User: A lone tyrosine sits among the leucines, isoleucines and acidic residues of this site on a Corynebacterium CAT RNA binding domain-containing protein.

The target is MKIVRVLNNNVVLATRDDGGEVVLTGWGLGFGKKAGQPVDKSKVKQVFVPEHGRNVDNMGSLLASLDLDYVDLATNLVDGVAGALIPHPESATVIALADHIQMSIKGRA

The starting minibinder is PSSAEEFFRKLLLQFIYAFKKPRSDGDDFEETFDEFFDRMEKRVAKSNDPFAIRFVKKLKDAFKANLDLIKRLVKRQ

Predicted starting complex, target first:
Amino acid sequence: MKIVRVLNNNVVLATRDDGGEVVLTGWGLGFGKKAGQPVDKSKVKQVFVPEHGRNVDNMGSLLASLDLDYVDLATNLVDGVAGALIPHPESATVIALADHIQMSIKGRA
Amino acid sequence: PSSAEEFFRKLLLQFIYAFKKPRSDGDDFEETFDEFFDRMEKRVAKSNDPFAIRFVKKLKDAFKANLDLIKRLVKRQ
């Protein structure tokens, strides 16, 4: 995978070997990196594939605006329920859930 | 999102909202979590809906597996 754009230190837009664009998250994944460089696969925590016909840049911007701990929590909850009940959860569902959890918890005070 | 995904998201947000509210002193976060899911499990058992029963069971297990992360995020507030 090669970096198309660094969105922040932890979020990058990349192309897979088949040419598909994805958003990658991981601690330090984008730090010190530039477009065209290979992705450090050891730092990749998650791969977010846009739904068919969706704008990968919008998905990347949303992920870059979120604290990745909330993304991790949302992913774990969705994966825990997935299977026969939600066989192929959309990336947008995980991201929307992460945003709602973040807004709810950070709004406690 | 599908109706199953929307149901899951709404149930999760009800849990997060219930946890946001101040509790009496001495309340354990795990006790609040157990109270929420005990109520939910009783409600879905009355519905006799096998999808709802499985959904609540899986969600409860997923929350239990992530309790340390949830506690850390709430405390960081």

How do they meet?

Model: The binder's first and third helices lie against a mostly helical surface. The target's L73, L77, V81, L85, I86, L97 and I101 offer hydrophobic packing, while its D67 and D69 supply negative charge near that tyrosine, Y70. Every structure here, and every gain, loss or tie, is calculated rather than measured.

User: The first step pairs R9→L and V74→K. The binder's R9, in helix 1, has no steady contact; its V74, in helix 3, rests on target I105.

Model: The prediction is about level with the start, which stays the running best. L9 grazes target T93, and K74 still meets I105, probably through its carbon stem.

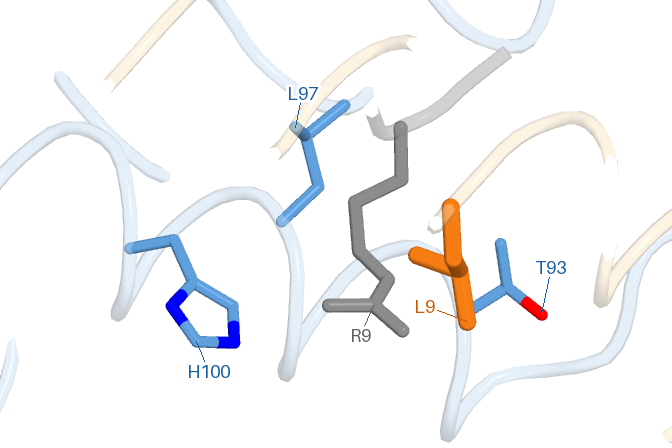
R9→L near target T93, L97 and H100, with the old side chain gray, the new one orange and target residues blue. These views use one predicted model apiece and draw its polar contacts as dashes; the discussion ignores those that don't recur across predictions.

User: What about R9→K with I70→K? The binder's I70, in helix 3, lies against target L73.

Model: This is expected to be a far weaker binder, with no reliable pose. Putting charge against a leucine is the likelier problem, though neither mutation is isolated.

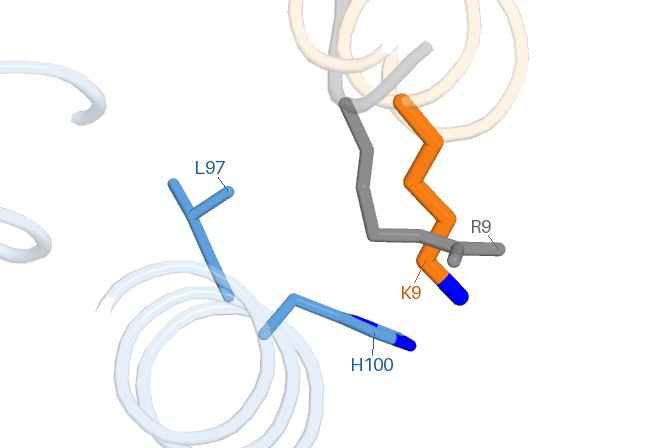
R9→K, overlaid on the earlier pose, near target L97 and H100.

User: Next is A62→W, where a helix 3 alanine faces target L77 and G80.

Model: It comes out behind in the prediction. W62 touches target L73, N76 and L77 and hydrogen-bonds to the L73 backbone, but binder contacts elsewhere shift, including a lost bond from E5 to target T93. The ring may be too bulky where the helices approach closely.

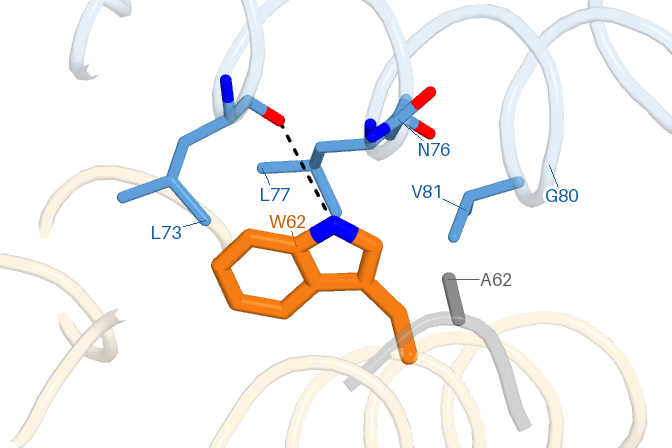
A62→W beside target L73, N76, L77, G80 and V81.

User: And L13→T with N66→T? The binder's L13, in helix 1, touches target H100; its N66, in helix 3, meets target L73 and hydrogen-bonds to N76.

Model: The pair falls far behind in the prediction and yields no trustworthy pose. Threonine is short and less suited to helices, so either contact could suffer.

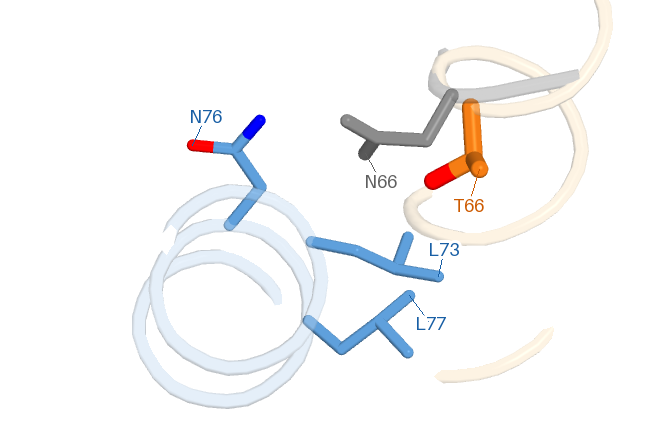
N66→T, overlaid on the earlier pose, near target L73, N76 and L77.

User: R54→L and V74→Q change helix 3 residues resting on target L85 and I105, respectively.

Model: Predicted binding hardly moves. L54 keeps the L85 contact, suggesting that arginine's charge is dispensable there, while Q74 only brushes I105.

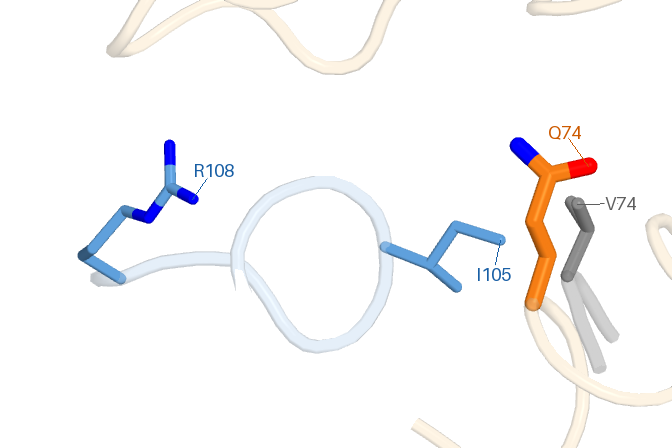
V74→Q near target I105 and R108.

User: F55→V shrinks a helix 3 residue touching target V81 and L85. What happens?

Model: The variant is expected to be a stronger binder and becomes the running best. V55 keeps only V81, while the binder's I16 gains target L97. A smaller side chain may let the helices settle better.

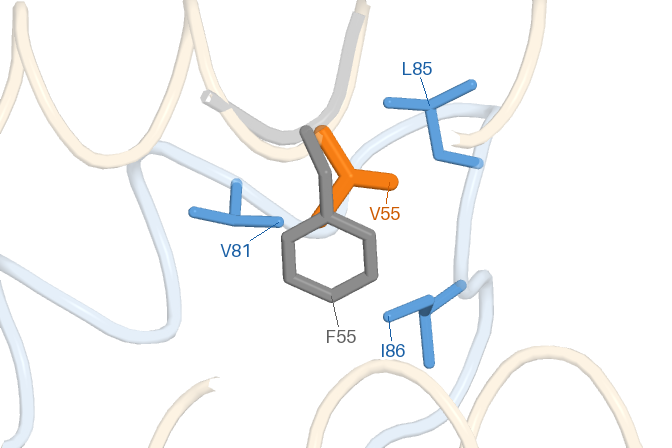
F55→V near target V81, L85 and I86.

User: Now A4→P and K20→Y, both in helix 1. A4 skims target L85 and I86, and K20 leans on target S104.

Model: They come out far behind in the prediction. P4 still skims the same pair, and Y20 only grazes target S104 and G107. The binder's F15, I16 and F19 lose hydrophobic contacts despite some gains elsewhere, suggesting that helix 1 shifts.

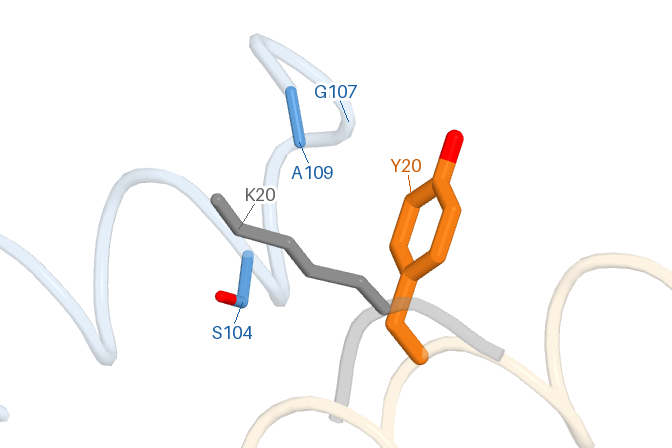
K20→Y near target S104, G107 and A109.

User: What if A4→P comes with S3→A? Its helix 1 neighbor S3 has no steady contact.

Model: The prediction is essentially unchanged. A3 stays free and P4 brushes target I86. Proline often fits at a helix's start, which points toward K20→Y for the previous loss.

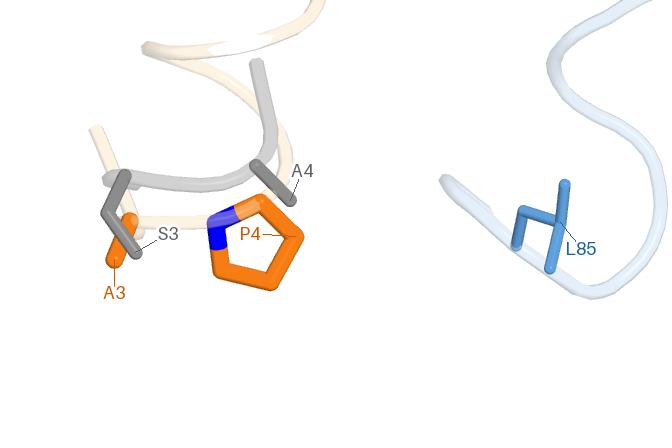
A4→P and S3→A near target L85.

User: Then K20→Y, again replacing the contact with target S104, joins R72→K. The binder's R72, in helix 3, forms a salt bridge with target D69.

Model: A weaker binder is expected. K72 keeps the bridge, but Y20 moves onto target I105, and the binder's F19 loses target I101 and I105. The tyrosine may displace its neighbor.

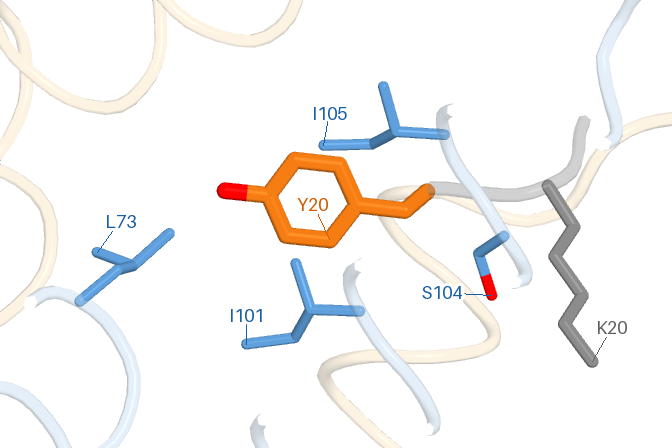
K20→Y near target L73, I101, S104 and I105, with the old binder overlaid on the new pose.

User: How about I16→A with R72→K? The binder's I16, in helix 1, touches target L97 and H100, while R72 pairs with target D69.

Model: This comes out ahead in the prediction, and both mutations enter the running best. A16 meets target H100 and I101, its backbone hydrogen-bonds to target S104, and K72 retains the bridge. Alanine plausibly allows a closer approach, though its share is not isolated.

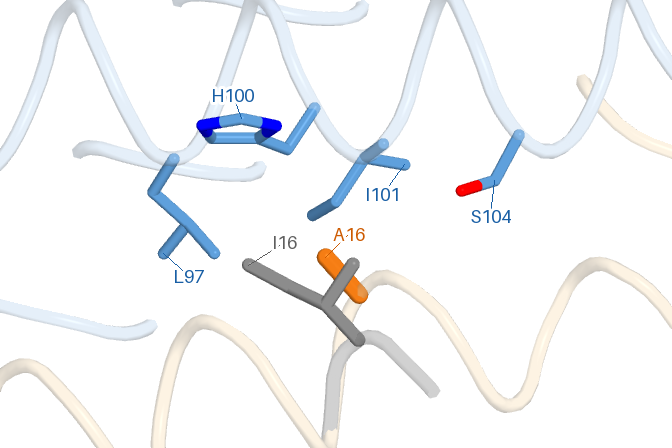
I16→A near target L97, H100, I101 and S104.

User: A62→S adds a hydroxyl where the binder touches target L77.

Model: It ties in the prediction. S62 keeps that contact and hydrogen-bonds to the backbone of target N76 and L77. Those bonds may merely repay the cost of shedding water.

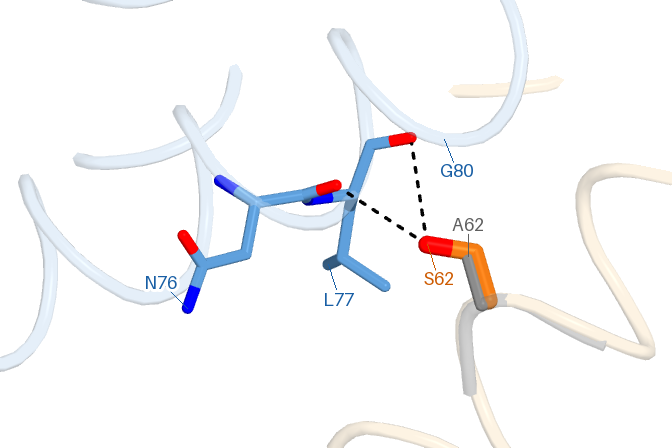
A62→S beside target N76, L77 and G80.

User: Consider Y17→A and L73→K. The binder's Y17, in helix 1, grazes target H100 and S104; its L73, in helix 3, lies on target D69, Y70 and L73.

Model: The combination is expected to be a weaker binder. A17 skims S104. K73 forms bridges to target D67 and D69, but the binder's K72 and R76 each lose one, so the added charge may just compete for partners.

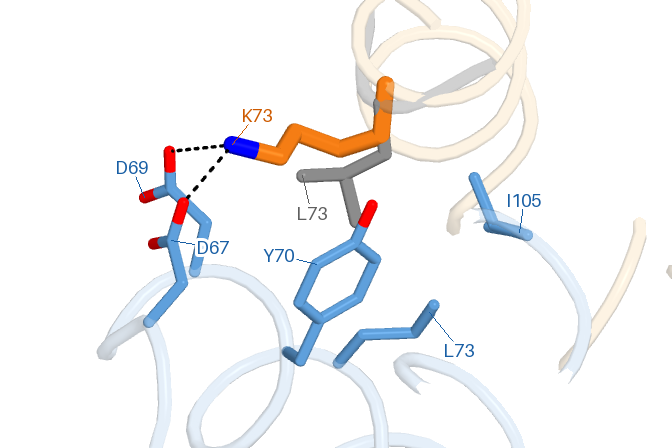
L73→K among target D67, D69, Y70, L73 and I105.

User: And F15→E with N66→M? The binder's F15, in helix 1, covers target L77, and its N66 touches target L73 and bonds to N76.

Model: The prediction puts this far behind, without a dependable pose. Glutamate brings charge to an oily patch, and methionine cannot replace the amide's hydrogen bond; either could be responsible.

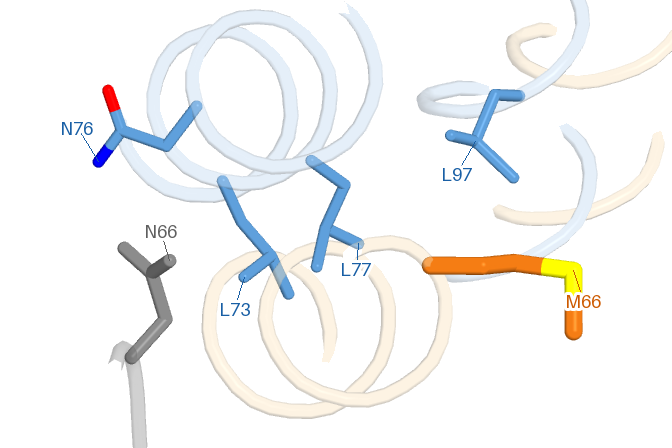
N66→M, overlaid on the earlier pose, near target L73, N76, L77 and L97.

User: Next come R9→Q and Q77→V. R9 now forms a salt bridge with target E90 and a hydrogen bond with T93. Q77, on the binder's tail, touches target I105 and K106.

Model: No real change in binding is expected. Q9 keeps the T93 bond without the bridge, and V77 holds both contacts while adding target A109.

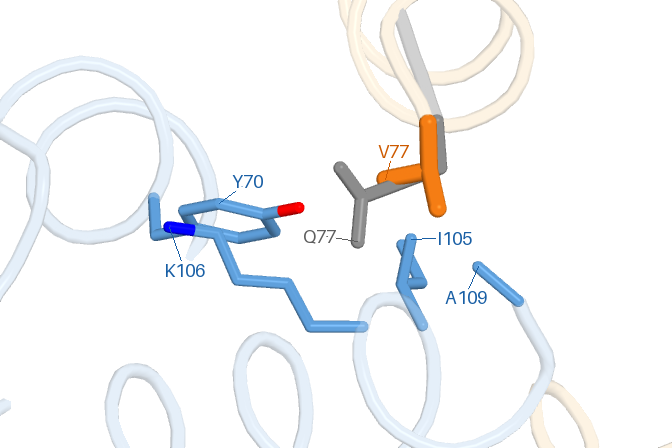
Q77→V near target Y70, I105, K106 and A109.

User: What does R9→L do alone, given those links to target E90 and T93?

Model: Again the prediction is level. L9 rests on T93 with neither polar link, so those probably contribute little overall.

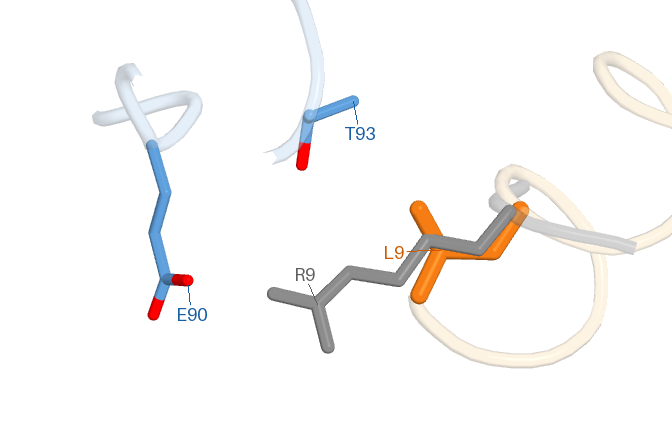
R9→L near target E90 and T93.

User: I70→Y and Q77→I replace the binder's contacts with target L73 and with target I105 and K106, respectively.

Model: A much weaker binder is expected. The binder's new Y70 lies on target I105 instead of L73, and I77 finds no steady partner. Since valine is tolerated at 77, the ring at 70 seems the likelier cause.

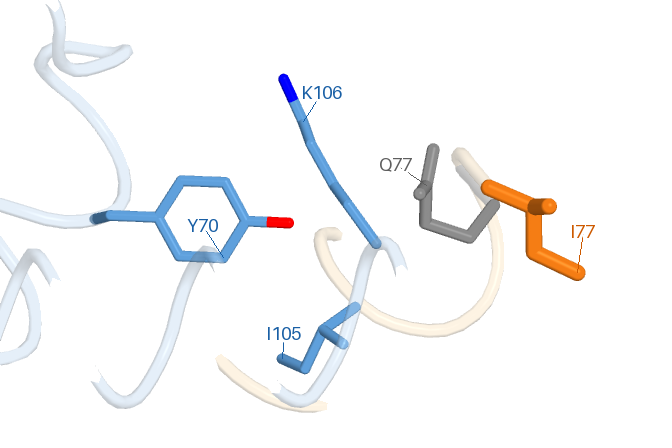
Q77→I near target Y70, I105 and K106.

User: What about F8→L with K46→A? The binder's F8, in helix 1, touches target V78, V81 and I86; K46, in helix 2, has no steady contact.

Model: The pair comes out ahead in the prediction and joins the running best. L8 keeps V81 and I86, and A46 stays free. The binder's E5 gains target I86, P89 and a hydrogen bond to the E90 backbone. Leucine may make room for this, although K46→A could also contribute.

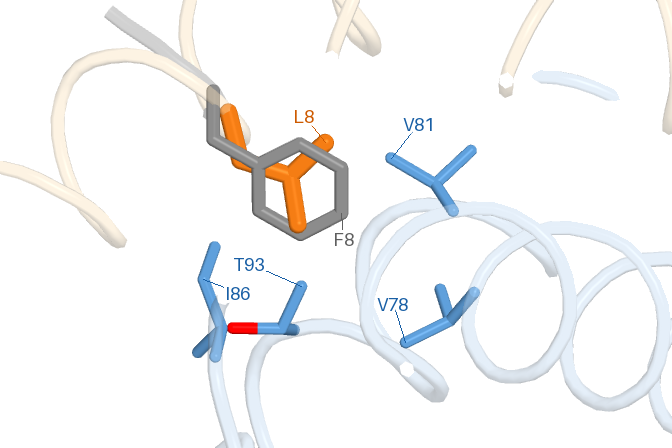
F8→L near target V78, V81, I86 and T93.

User: In helix 3, L59→A and L73→I alter residues touching target V81 and target D69 and Y70, respectively.

Model: This lands far behind in the prediction. A59 scarcely reaches V81, while I73 keeps its partners and adds target L73. Lost packing at 59 is a plausible cause, but isoleucine's branching could also strain the helix.

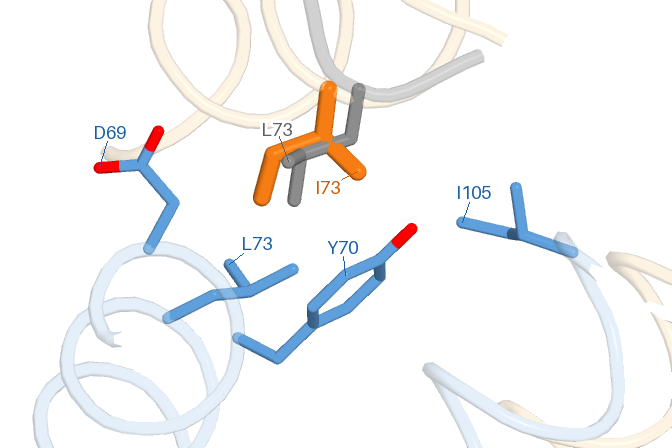
L73→I near target D69, Y70, L73 and I105.

User: And F19→Q with F63→V? The binder's F19, in helix 1, spans target I101, S104 and I105; F63, in helix 3, grazes target L77.

Model: It is expected to be a weaker binder. Q19 gives up that packing, making only a backbone hydrogen bond to target R108, and V63 still grazes L77. Uncovering the isoleucines probably costs, though F63 may also support the binder's core.

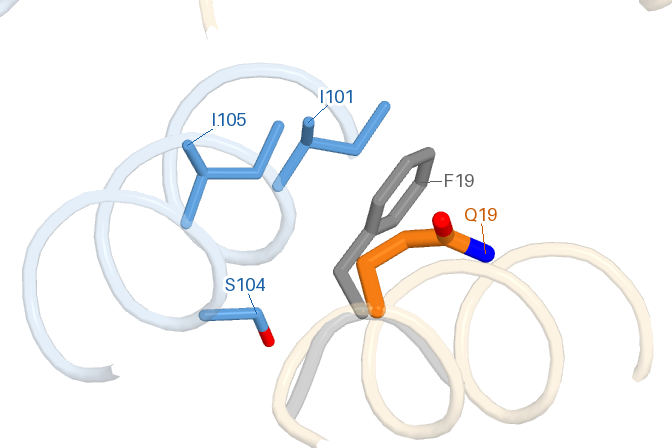
F19→Q near target I101, S104 and I105.

User: Which design is best overall?

Model: The one carrying F8→L, I16→A, K46→A, F55→V and R72→K. It is expected to be a far stronger binder than the start, and its interface is predicted with confidence.

Its sequence is PSSAEEFLRKLLLQFAYAFKKPRSDGDDFEETFDEFFDRMEKRVAASNDPFAIRVVKKLKDAFKANLDLIKKLVKRQ

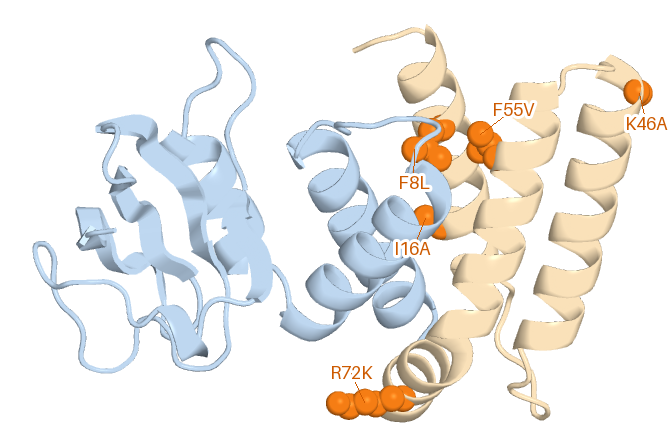
The final complex, with the target pale blue, the binder pale orange and changed side chains as orange spheres.

User: So what does this target want from a binder?

Model: The predictions favor close, mostly hydrophobic packing without excess bulk: leucine at binder position 8, valine at 55, alanine at 16, and alanine or serine at 62. They also favor keeping the binder's F15 on target L77, F19 on I101 and I105, L59 on V81, I70 on L73, L13 on H100 and L73 on Y70, although that evidence comes from paired mutations.

Among polar contacts, the favored design retains binder N66 against target N76, K20 against S104, and positive residues at 72 and 76 beside the target's D67 and D69 patch. Binder positions 9, 54 and 74 appear flexible. The predictions discourage large rings at 20, 62 and 70, charge at 15 or 70, and another lysine at 73.